# An antibody interface with chorismate mutase

The target was chorismate mutase from Actinomycetes: MPSVRAVRGATTVAEDTPRHIAAATRALVAELLVRNGLEREAVISLLFTCSPDLTSDTPALALREEGWEVPALCAADTAWAGAPGRTVRVLAHVTSFGPLAPVYLGDSAPTRPAQSPA

The starting antibody Fv, numbered sequentially along its heavy (H:) and light (L:) chains, was: VH: QVQLQQSGPRLVRPSQTLSLTCAISGDSIDNDKAFWSWIRQSPSRGLEWLGRTFPYNASYNYYAVSVKSRITVNPDTSRNQFTLQLNSVTPEDTALYYCARDLLMYSGKYLFDYWGQGTLVTVSS VL: QSALTQPASVSGSPGQSITISCTGTSSDGRIIKFISWYQQHPDKAPKVLLYDVSKRPSGVSSRFSGSKSGNTASLTISGLQAEDQADYHCSSYGSVDRLVFGGGTKLTVL

Folding the sequences together gives this model.
């Protein structure tokens, strides 16, 4: 039986425009699914965060695809010293038979001492 | 009516750079739902994906492991086209080269829905 | 070497149904989840027939259908016609290459 699991991802966004945010979000979600061998029906929910300098649109509203609806929400990133700008992050809850690997695109991988990855 | 029109030399000498261009009509290269790929075909290896470009984020310019040390795929938004550069070619790079529109959807579905006409490139002295 | 294996050739007579297989070289089945299929006539570029295993783009005949089971995807052509004589390629993502093709299958219509 598959179980509920979580997987993280992030990407950088080249510019604060609706088109750049949507394109980056599309790529991030697609790579999360493909790299982890997940079908779209396995996705329970998507929680996005945006760095404060991304203000022109929200990843959650940019997700439109015929025949696939998934609950999604976007929250603001916690601001802290050293936090990178122009970044969209995602936490996906999925059904999966096995462990999942995080996806980091465009120099978005964490640079601090590691916590256990999801 | 998306059309991909290829151009470039058909004969390239060993050790030189193979350069091909794919011009897009009926769509824009800055279509935020599309990647733009190069694929080649030879009798010994069949169809072989080489690489893709995504004009909005260069971190998504992925290249096949077999060629990634020698390949670059670049967009040219002002001319609505993209290029293939393959360095240090050998006779094993002789193939029929195609460009293609590469659709990857949020759900991970993908397809190459429009292809260029093909350019047979021979690598020989 | 390709992560997707196809038979080199298949043949059939007009009106028959034929099936072309595409098998992943890994037993985990991940590569088969996102299979697409392409038809290629001589001296022509490939043309997409199916994506997402079984979805037909607009304009593709319902005689072409797709399925998967285990680590194998299948393209089925029913009511075989002379114009179906072509090469057929499956494609999906590989873990290293991102996008891979099978070796191709030559279909001969008798």
């Amino acid at each position: 039986m598959p179980s509920v699991r979580a997987v993280r991802g992030a990407t950088t966004v080249a510019e604060d425009t609706p088109r750049h945010i949507a394109a980056a979000t599309r790529a991030l979600v697609a790579e999360l699914l493909v790299r982890n061998g997940l079908e779209r029906e396995a996705v329970i929910s998507l929680l996005f965060t945006c760095s404060p300098d991304l203000t022109s649109d929200t990843p959650a509203l940019a997700l439109r695809e015929e025949g696939w609806e998934v609950p999604a929400l976007c929250a603001a990133d916690t601001a802290w010293a050293g936090a990178p700008g122009r970044t969209v992050r995602v936490l996906a809850h999925v059904t999966s038979f096995g462990p999942l690997a995080p996806v980091y695109l465009g120099d978005s991988a964490p640079t601090r001492p590691a916590q256990s990855p999801a | 009516q998306v059309q991909l029109q290829q151009s470039g030399p058909r004969l390239v000498r060993p050790s030189q750079t193979l350069s091909l261009t794919c011009a897009i009509s009926g769509d824009s290269i800055d279509n935020d739902k599309a990647f733009w790929s190069w694929i080649r075909q030879s009798p010994s290896r069949g169809l072989e994906w080489l690489g893709r470009t995504f004009p909005y984020n260069a971190s998504y310019n992925y290249y096949a492991v077999s060629v990634k040390s020698r390949i670059t795929v670049n967009p040219d938004t002002s001319r609505n086209q993209f290029t293939l550069q393959l360095n240090s070619v050998t006779p094993e790079d002789t193939a029929l080269y195609y460009c293609a529109r590469d659709l990857l959807m949020y759900s991970g579905k993908y397809l190459f829905d429009y292809w260029g006409q093909g350019t047979l490139v021979t690598v020989s002295s | 070497q390709s992560a997707l294996t196809q038979p080199a050739s298949v043949s059939g007579s007009p009106g028959q149904s034929i099936t072309i297989s595409c098998t992943g070289t890994s037993s985990d089945g991940r590569i088969i989840k996102f299979i697409s299929w392409y038809q290629q006539h001589p001296d022509k570029a490939p043309k997409v027939l199916l994506y997402d295993v079984s979805k037909r783009p607009s304009g593709v005949s319902s005689r072409f259908s797709g399925s998967k089971s285990g680590n194998t995807a299948s393209l089925t052509i029913s009511g075989l016609q002379a114009e179906d004589q072509a090469d057929y390629h499956c494609s999906s993502y590989g873990s290293v290459d991102r996008l891979v093709f099978g070796g191709g299958t030559k279909l001969t219509v008798l």

All structures and effects described here were computed by a structure prediction model, not measured, and real binding may differ.

## CDR-H1 and the target helix at Arg26

When H:D32Q/H:S59H/L:K33Q was applied to the starting design, the first template, predicted binding fell sharply. H:Asp32 had formed a salt bridge and a backbone hydrogen bond with target Arg26, and H:Ser59 had rested on target Gly106. L:Lys33 had hydrogen-bonded to the backbone of target Gly37 and lain against Glu39. The variant could not be placed reliably on the target, and no single replacement could be blamed.

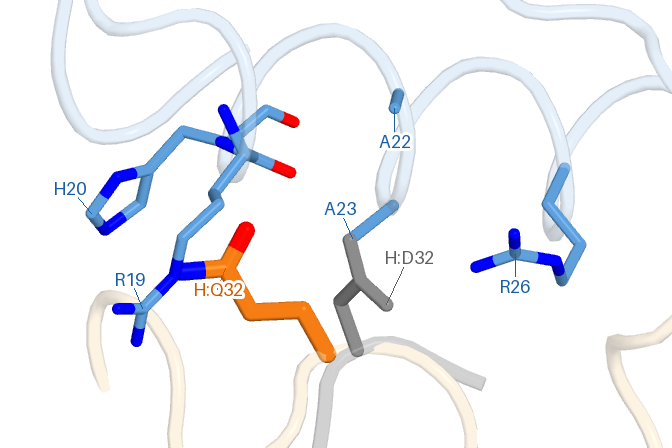
H:D32Q laid onto the template's pose near target Arg19, Ala23 and Arg26, with the old side chain gray, the new one orange and target residues blue. These views use one predicted model apiece and draw its polar contacts as dashes; a bond that most other predictions lack is treated as absent in the text.

What H:D32Y did to predicted binding was leave it about as it was. The bonds to target Arg26 gave way to ring packing against Arg19, Ala22, Ala23 and Arg26, plus a hydrogen bond to target Glu65. H:Leu104 also engaged target Arg26, and H:Tyr110 bonded to target Glu31. These gains plausibly offset the lost charge pair. The template kept its aspartate.

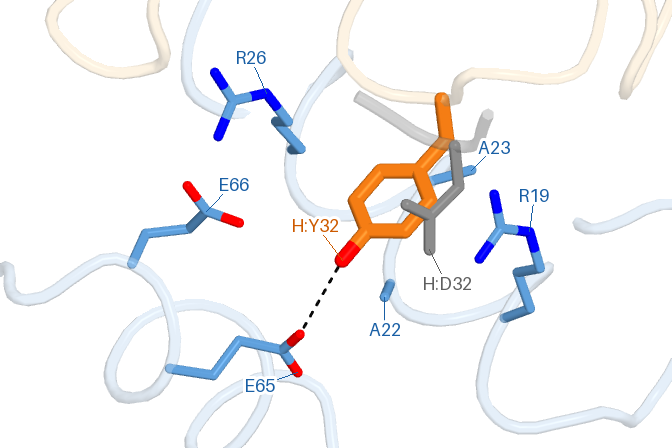
H:D32Y beside target Arg19, Ala22, Ala23, Arg26 and Glu65.

## Aromatic and charged side chains across the loops

The H:K33E/H:F54W/H:Y56D variant was predicted to lose much of the template's affinity. H:Lys33 had leaned on target Arg26 and H:Phe54 on target Ala23, while H:Tyr56 had covered target His20 and Ala23 and hydrogen-bonded to Arg19. No dependable complex emerged. Exchanging a ring for a carboxylate beside an alanine may have been costly, but the charge reversal or the larger tryptophan could also have been responsible.

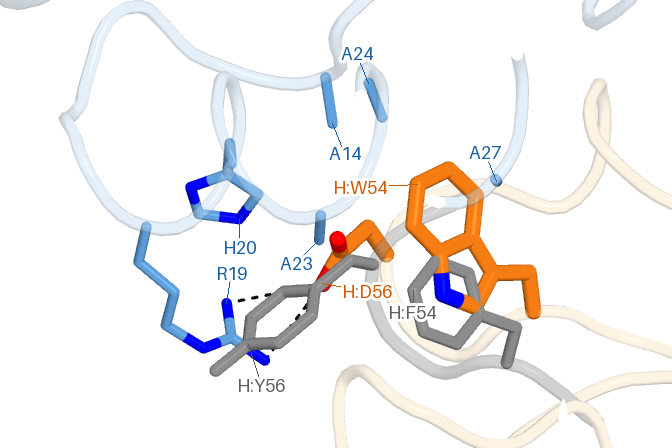
H:Y56D and H:F54W near target Arg19, His20, Ala23 and Ala27.

With H:Y56I/L:K33Y/L:Y93K applied, modelled binding dropped steeply. The replacements removed the H:Tyr56 ring from target His20 and Ala23, the L:Lys33 amine from the backbone of target Gly37, and the L:Tyr93 ring from target Val34. The new arrangement was too uncertain to read. Lost aromatic packing was one possible cause, though the three effects could not be separated.

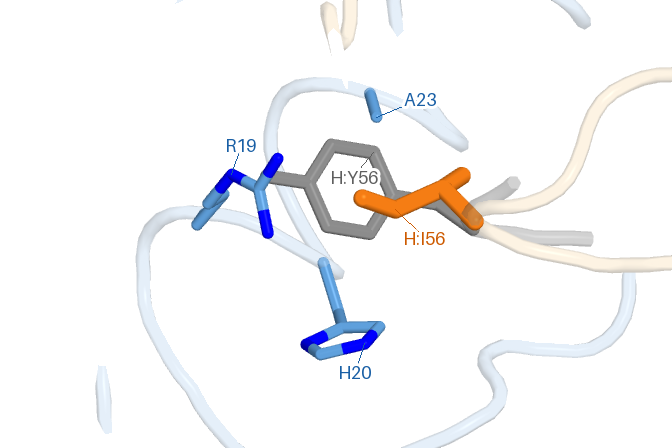
H:Y56I with target Arg19, His20 and Ala23.

The effect of H:K109H was to leave computed binding nearly unchanged. The lysine had formed a salt bridge with target Glu65, whereas the shorter, mostly neutral histidine found no lasting partner. The bridge from H:Asp30 to target Arg19 also disappeared, but H:Leu104 reached target Ala27 and H:Tyr110 bonded to target Glu31. The Glu65 pairing therefore seemed dispensable, although the template retained its lysine.

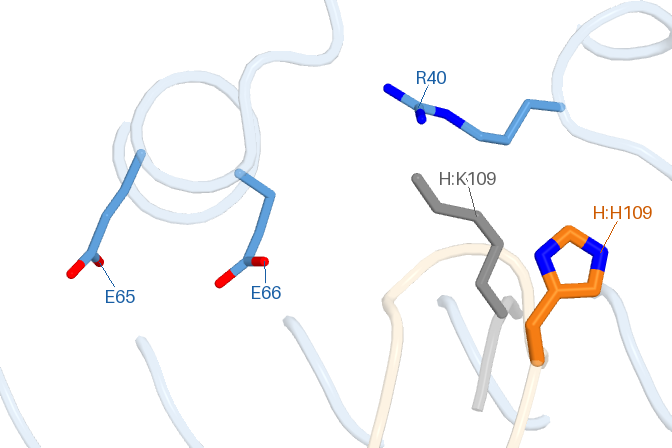
H:K109H near target Arg40, Glu65 and Glu66.

The H:F54Y/H:K109N/L:R30K variant lost a great deal of predicted affinity. It added a hydroxyl to the ring that had touched target Ala23, removed the charge paired with target Glu65, and shortened the basic side chain lying along target Asn36 and Gly37. A hydroxyl can be costly to bury against a nonpolar surface, but without a trustworthy structure this remained a guess.

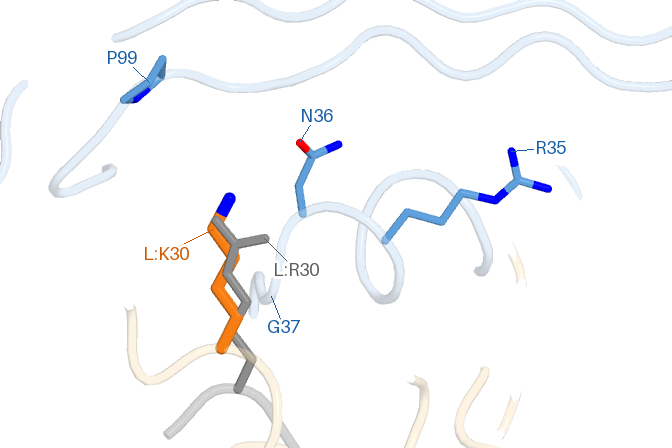
L:R30K beside target Arg35, Asn36, Gly37 and Pro99.

## CDR-H2 and the surrounding loops

When H:Y56F was applied, predicted binding went up. The tyrosine's hydrogen bond to target Arg19 was gone, but phenylalanine lay against Arg19, His20 and Ala23, and its backbone bonded to His20. H:Asn57 gained a hydrogen bond to the backbone of target Ala14, and H:Ser59 one to target Thr12. Some contacts lapsed, including the salt bridge between H:Asp30 and target Arg19. A purely nonpolar ring apparently let the loop settle more favorably, and this variant became the template.

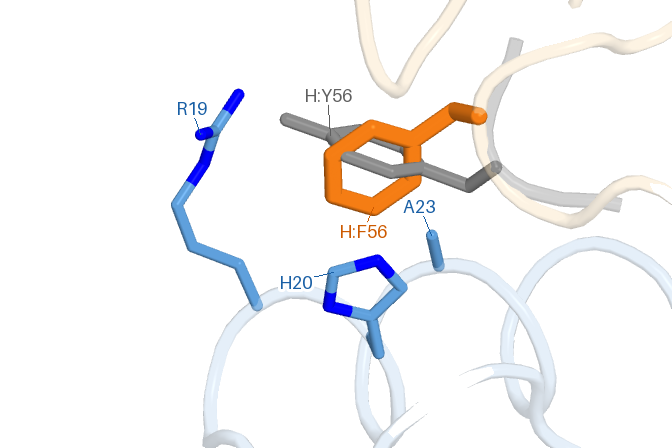
H:Y56F with target Arg19, His20 and Ala23.

What H:Y106N did to modelled binding was very little. In the new template, H:Tyr106 rested against target Glu66, while the asparagine instead bonded through its backbone to target Arg40. H:Asp30 and H:Asp32 added contacts with target Arg19, but H:Asn57 and H:Ser59 lost their recent hydrogen bonds. The ring seemed inessential, with gains and losses roughly cancelling, and the replacement was not carried forward.

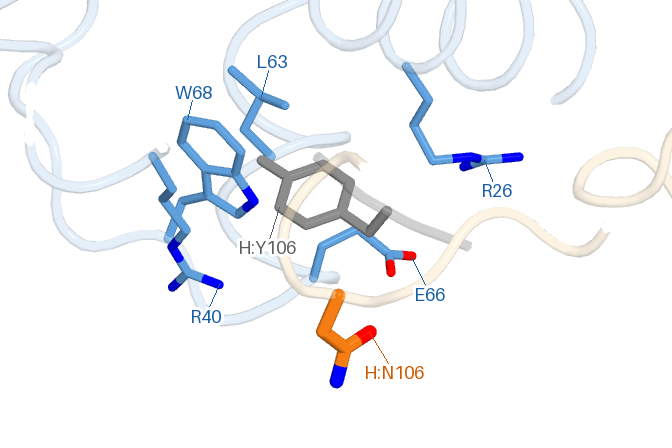
H:Y106N among target Arg26, Arg40, Leu63, Glu66 and Trp68.

The H:D32K variant was expected to have far less affinity than the template. H:Asp32 had by now paired with target Arg19, and with lysine there the binder had no well-defined placement. The likely cause was a positive charge facing target Arg19 and Arg26. Since neutral tyrosine had been tolerated earlier, repulsion fitted better than the mere loss of a salt bridge.

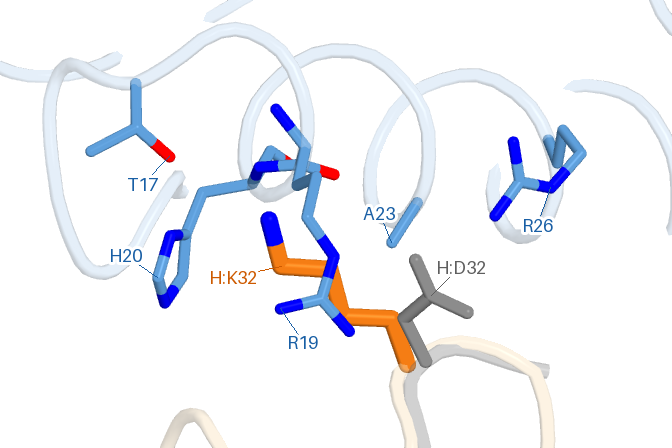
H:D32K laid onto the template's pose near target Arg19, His20 and Arg26.

Once H:S59G was applied, computed binding rose. Serine had hydrogen-bonded to target Thr12, yet glycine made no persistent contact and nothing was gained elsewhere, so the contacts did not explain the result. Glycine takes little room and allows backbone angles that other residues resist, which may have eased the loop's fit. This variant became the template.

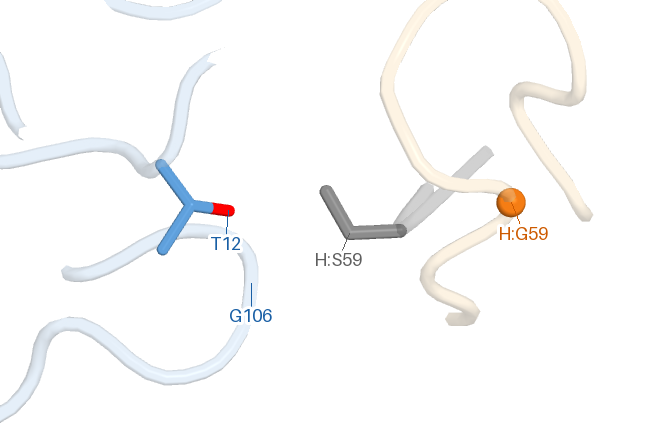
H:S59G near target Thr12 and Gly106.

What H:R52P/H:G108Y/L:R30K did to predicted binding was strengthen it. H:Pro52 gave up the arginine's salt bridge with target Glu31, and H:Tyr108 found no stable partner where glycine had grazed target Val34. L:Lys30 kept the contact with target Asn36 and the bond to the Pro99 backbone, but left Gly37. Elsewhere, H:Asp30 regained target Arg19 and H:Phe35 settled on target Ala27. The benefit may thus have been indirect, and no one replacement could be credited. All three entered the template.

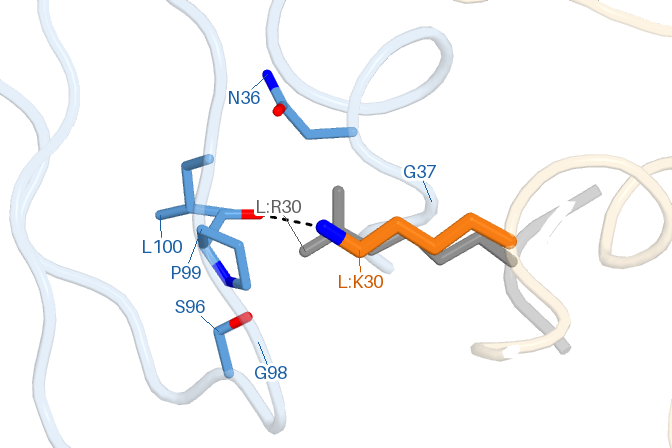
L:R30K beside target Asn36, Gly37 and Pro99.

The H:N57G variant roughly kept the template's predicted affinity. Asparagine had hydrogen-bonded to target Thr11, whereas glycine only brushed Thr12, Val13 and Ala14. The backbone pairing of H:Ala58 with target Thr12 also went, as did the H:Asp30 bridge to target Arg19 and the H:Tyr60 bond to target Glu31. Why these losses cost so little was unclear. The template was unchanged.

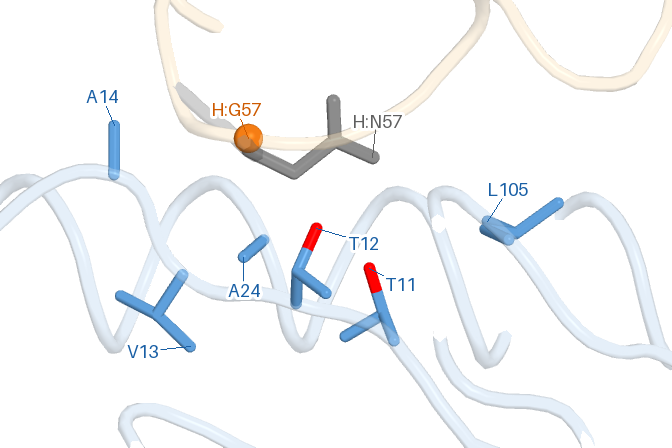
H:N57G along target Thr11, Thr12, Val13 and Ala14.

## The tips of CDR-H3 and CDR-H2

When H:Y106G was applied, modelled binding fell a long way. H:Tyr106 had no consistent target contact in this template, yet the glycine variant could not be positioned with any certainty. Lost contacts offered no explanation. Because asparagine had been tolerated here earlier, added loop flexibility was a possible cause.

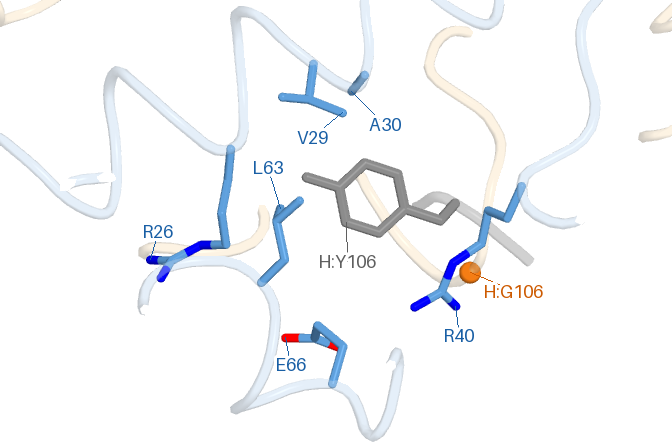
H:Y106G laid onto the template's pose near target Arg26, Arg40, Leu63 and Glu66.

The effect of H:D30N/H:F35Y/H:Y106G was to leave predicted binding about level. H:Asn30 kept the backbone bond to target Arg19 without the salt bridge. H:Tyr35 touched and hydrogen-bonded to target Glu31, where phenylalanine had met Ala27, and the H:Gly106 backbone bonded to target Arg40. H:Tyr108 and H:Tyr110 also reached target Leu63 and Ala30, respectively. The glycine's cost evidently depended on context, and either companion replacement might have helped steady the loop. The set was not adopted.

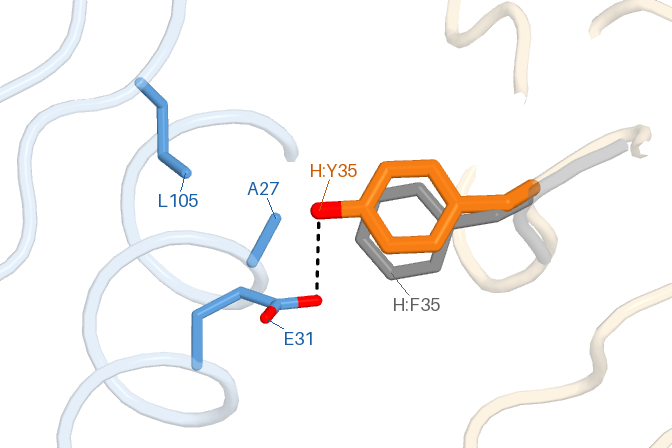
H:F35Y with target Ala27, Glu31 and Leu105.

The H:G59W variant suffered a large loss of computed affinity. Glycine had only skimmed target Gly106 and Asp107. Tryptophan pressed against Gly106, while H:Ala58 lost its backbone hydrogen bonds to target Thr12 and H:Tyr62 its bond to target Arg35. The bulky ring probably pushed the loop away. A preference for small residues also fitted glycine's advantage over serine and the poor showing of the combination containing H:S59H.

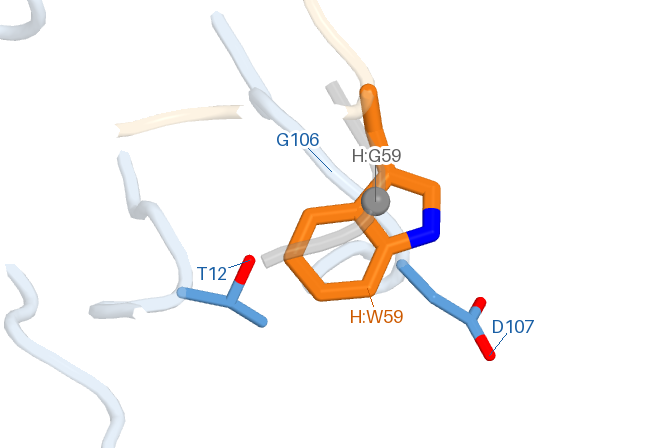
H:G59W near target Thr12, Gly106 and Asp107.

## CDR-L1 and the target loop at Gly37

With L:K33H applied, predicted binding stayed essentially flat. Lysine had both touched target Gly37 and hydrogen-bonded to its backbone, and histidine kept only the packing. The bond seemed to add little, perhaps because water could satisfy the same groups. Lysine remained in the template.

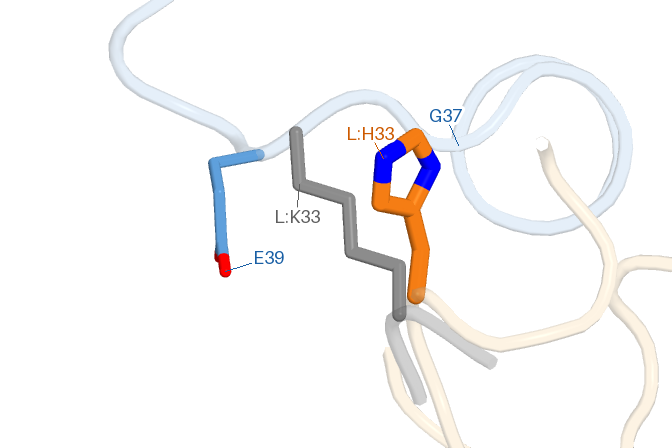
L:K33H beside target Gly37 and Glu39.

What H:D30W/H:K109R/L:K33T did to expected binding was leave it much the same. H:Trp30 traded the salt bridge with target Arg19 for packing against His20, keeping its backbone bond to Arg19. H:Arg109 preserved the lysine's salt bridge with target Glu39. L:Thr33, like histidine, touched target Gly37 without bonding to it, and H:Ala58 lost its backbone pairing with target Thr12. The retained charge and new packing may have covered the losses. The template stood.

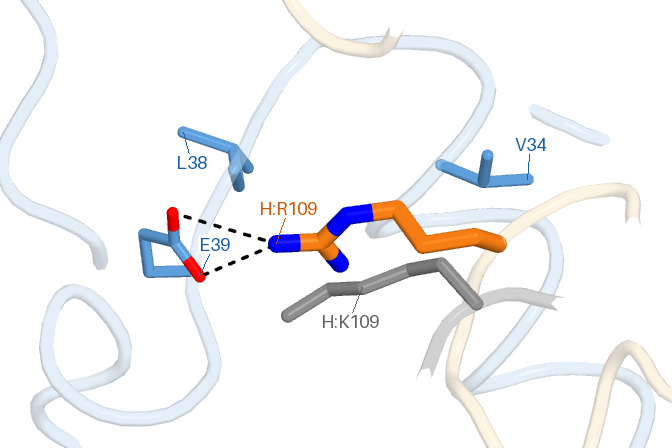
H:K109R with target Val34, Leu38 and Glu39.

## The whole interface

The best design carried H:R52P/H:Y56F/H:S59G/H:G108Y/L:R30K and was predicted to bind far better than the start, with a confidently modelled interface. Its sequence was: VH: QVQLQQSGPRLVRPSQTLSLTCAISGDSIDNDKAFWSWIRQSPSRGLEWLGPTFPFNAGYNYYAVSVKSRITVNPDTSRNQFTLQLNSVTPEDTALYYCARDLLMYSYKYLFDYWGQGTLVTVSS VL: QSALTQPASVSGSPGQSITISCTGTSSDGKIIKFISWYQQHPDKAPKVLLYDVSKRPSGVSSRFSGSKSGNTASLTISGLQAEDQADYHCSSYGSVDRLVFGGGTKLTVL

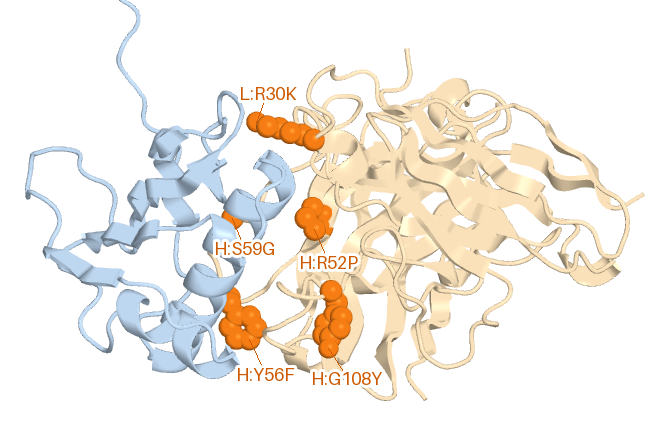
The final complex, with the target pale blue, the binder pale orange and side chains that differ from the start as orange spheres.

The predictions favored nonpolar side chains along the target helix. H:Phe56, H:Phe54 and H:Phe35 covered the stretch from target Arg19 to Ala27, while H:Leu104, L:Phe34 and L:Tyr93 gathered around target Val34. The clearest individual preferences were phenylalanine at H:56 and glycine at H:59, beside the backbone pairing of H:Ala58 with target Thr12. H:Pro52, H:Tyr108 and L:Lys30 were supported only as a group.

Around this packing, the favored design matched the target's charges. H:Asp30 and H:Asp32 faced the basic patch at target Arg19 and Arg26, while H:Lys33, H:Lys109 and L:Arg98 met target Glu66, Glu39 and Glu31, respectively. Several polar contacts were exchangeable, since neutral residues were tolerated in some variants at H:30, H:32, H:109 and L:33. The predictions argued against a positive charge at H:32, bulk at H:59, and glycine introduced alone at H:106. They also suggested keeping a ring at H:56, although its removal was tested only alongside other replacements.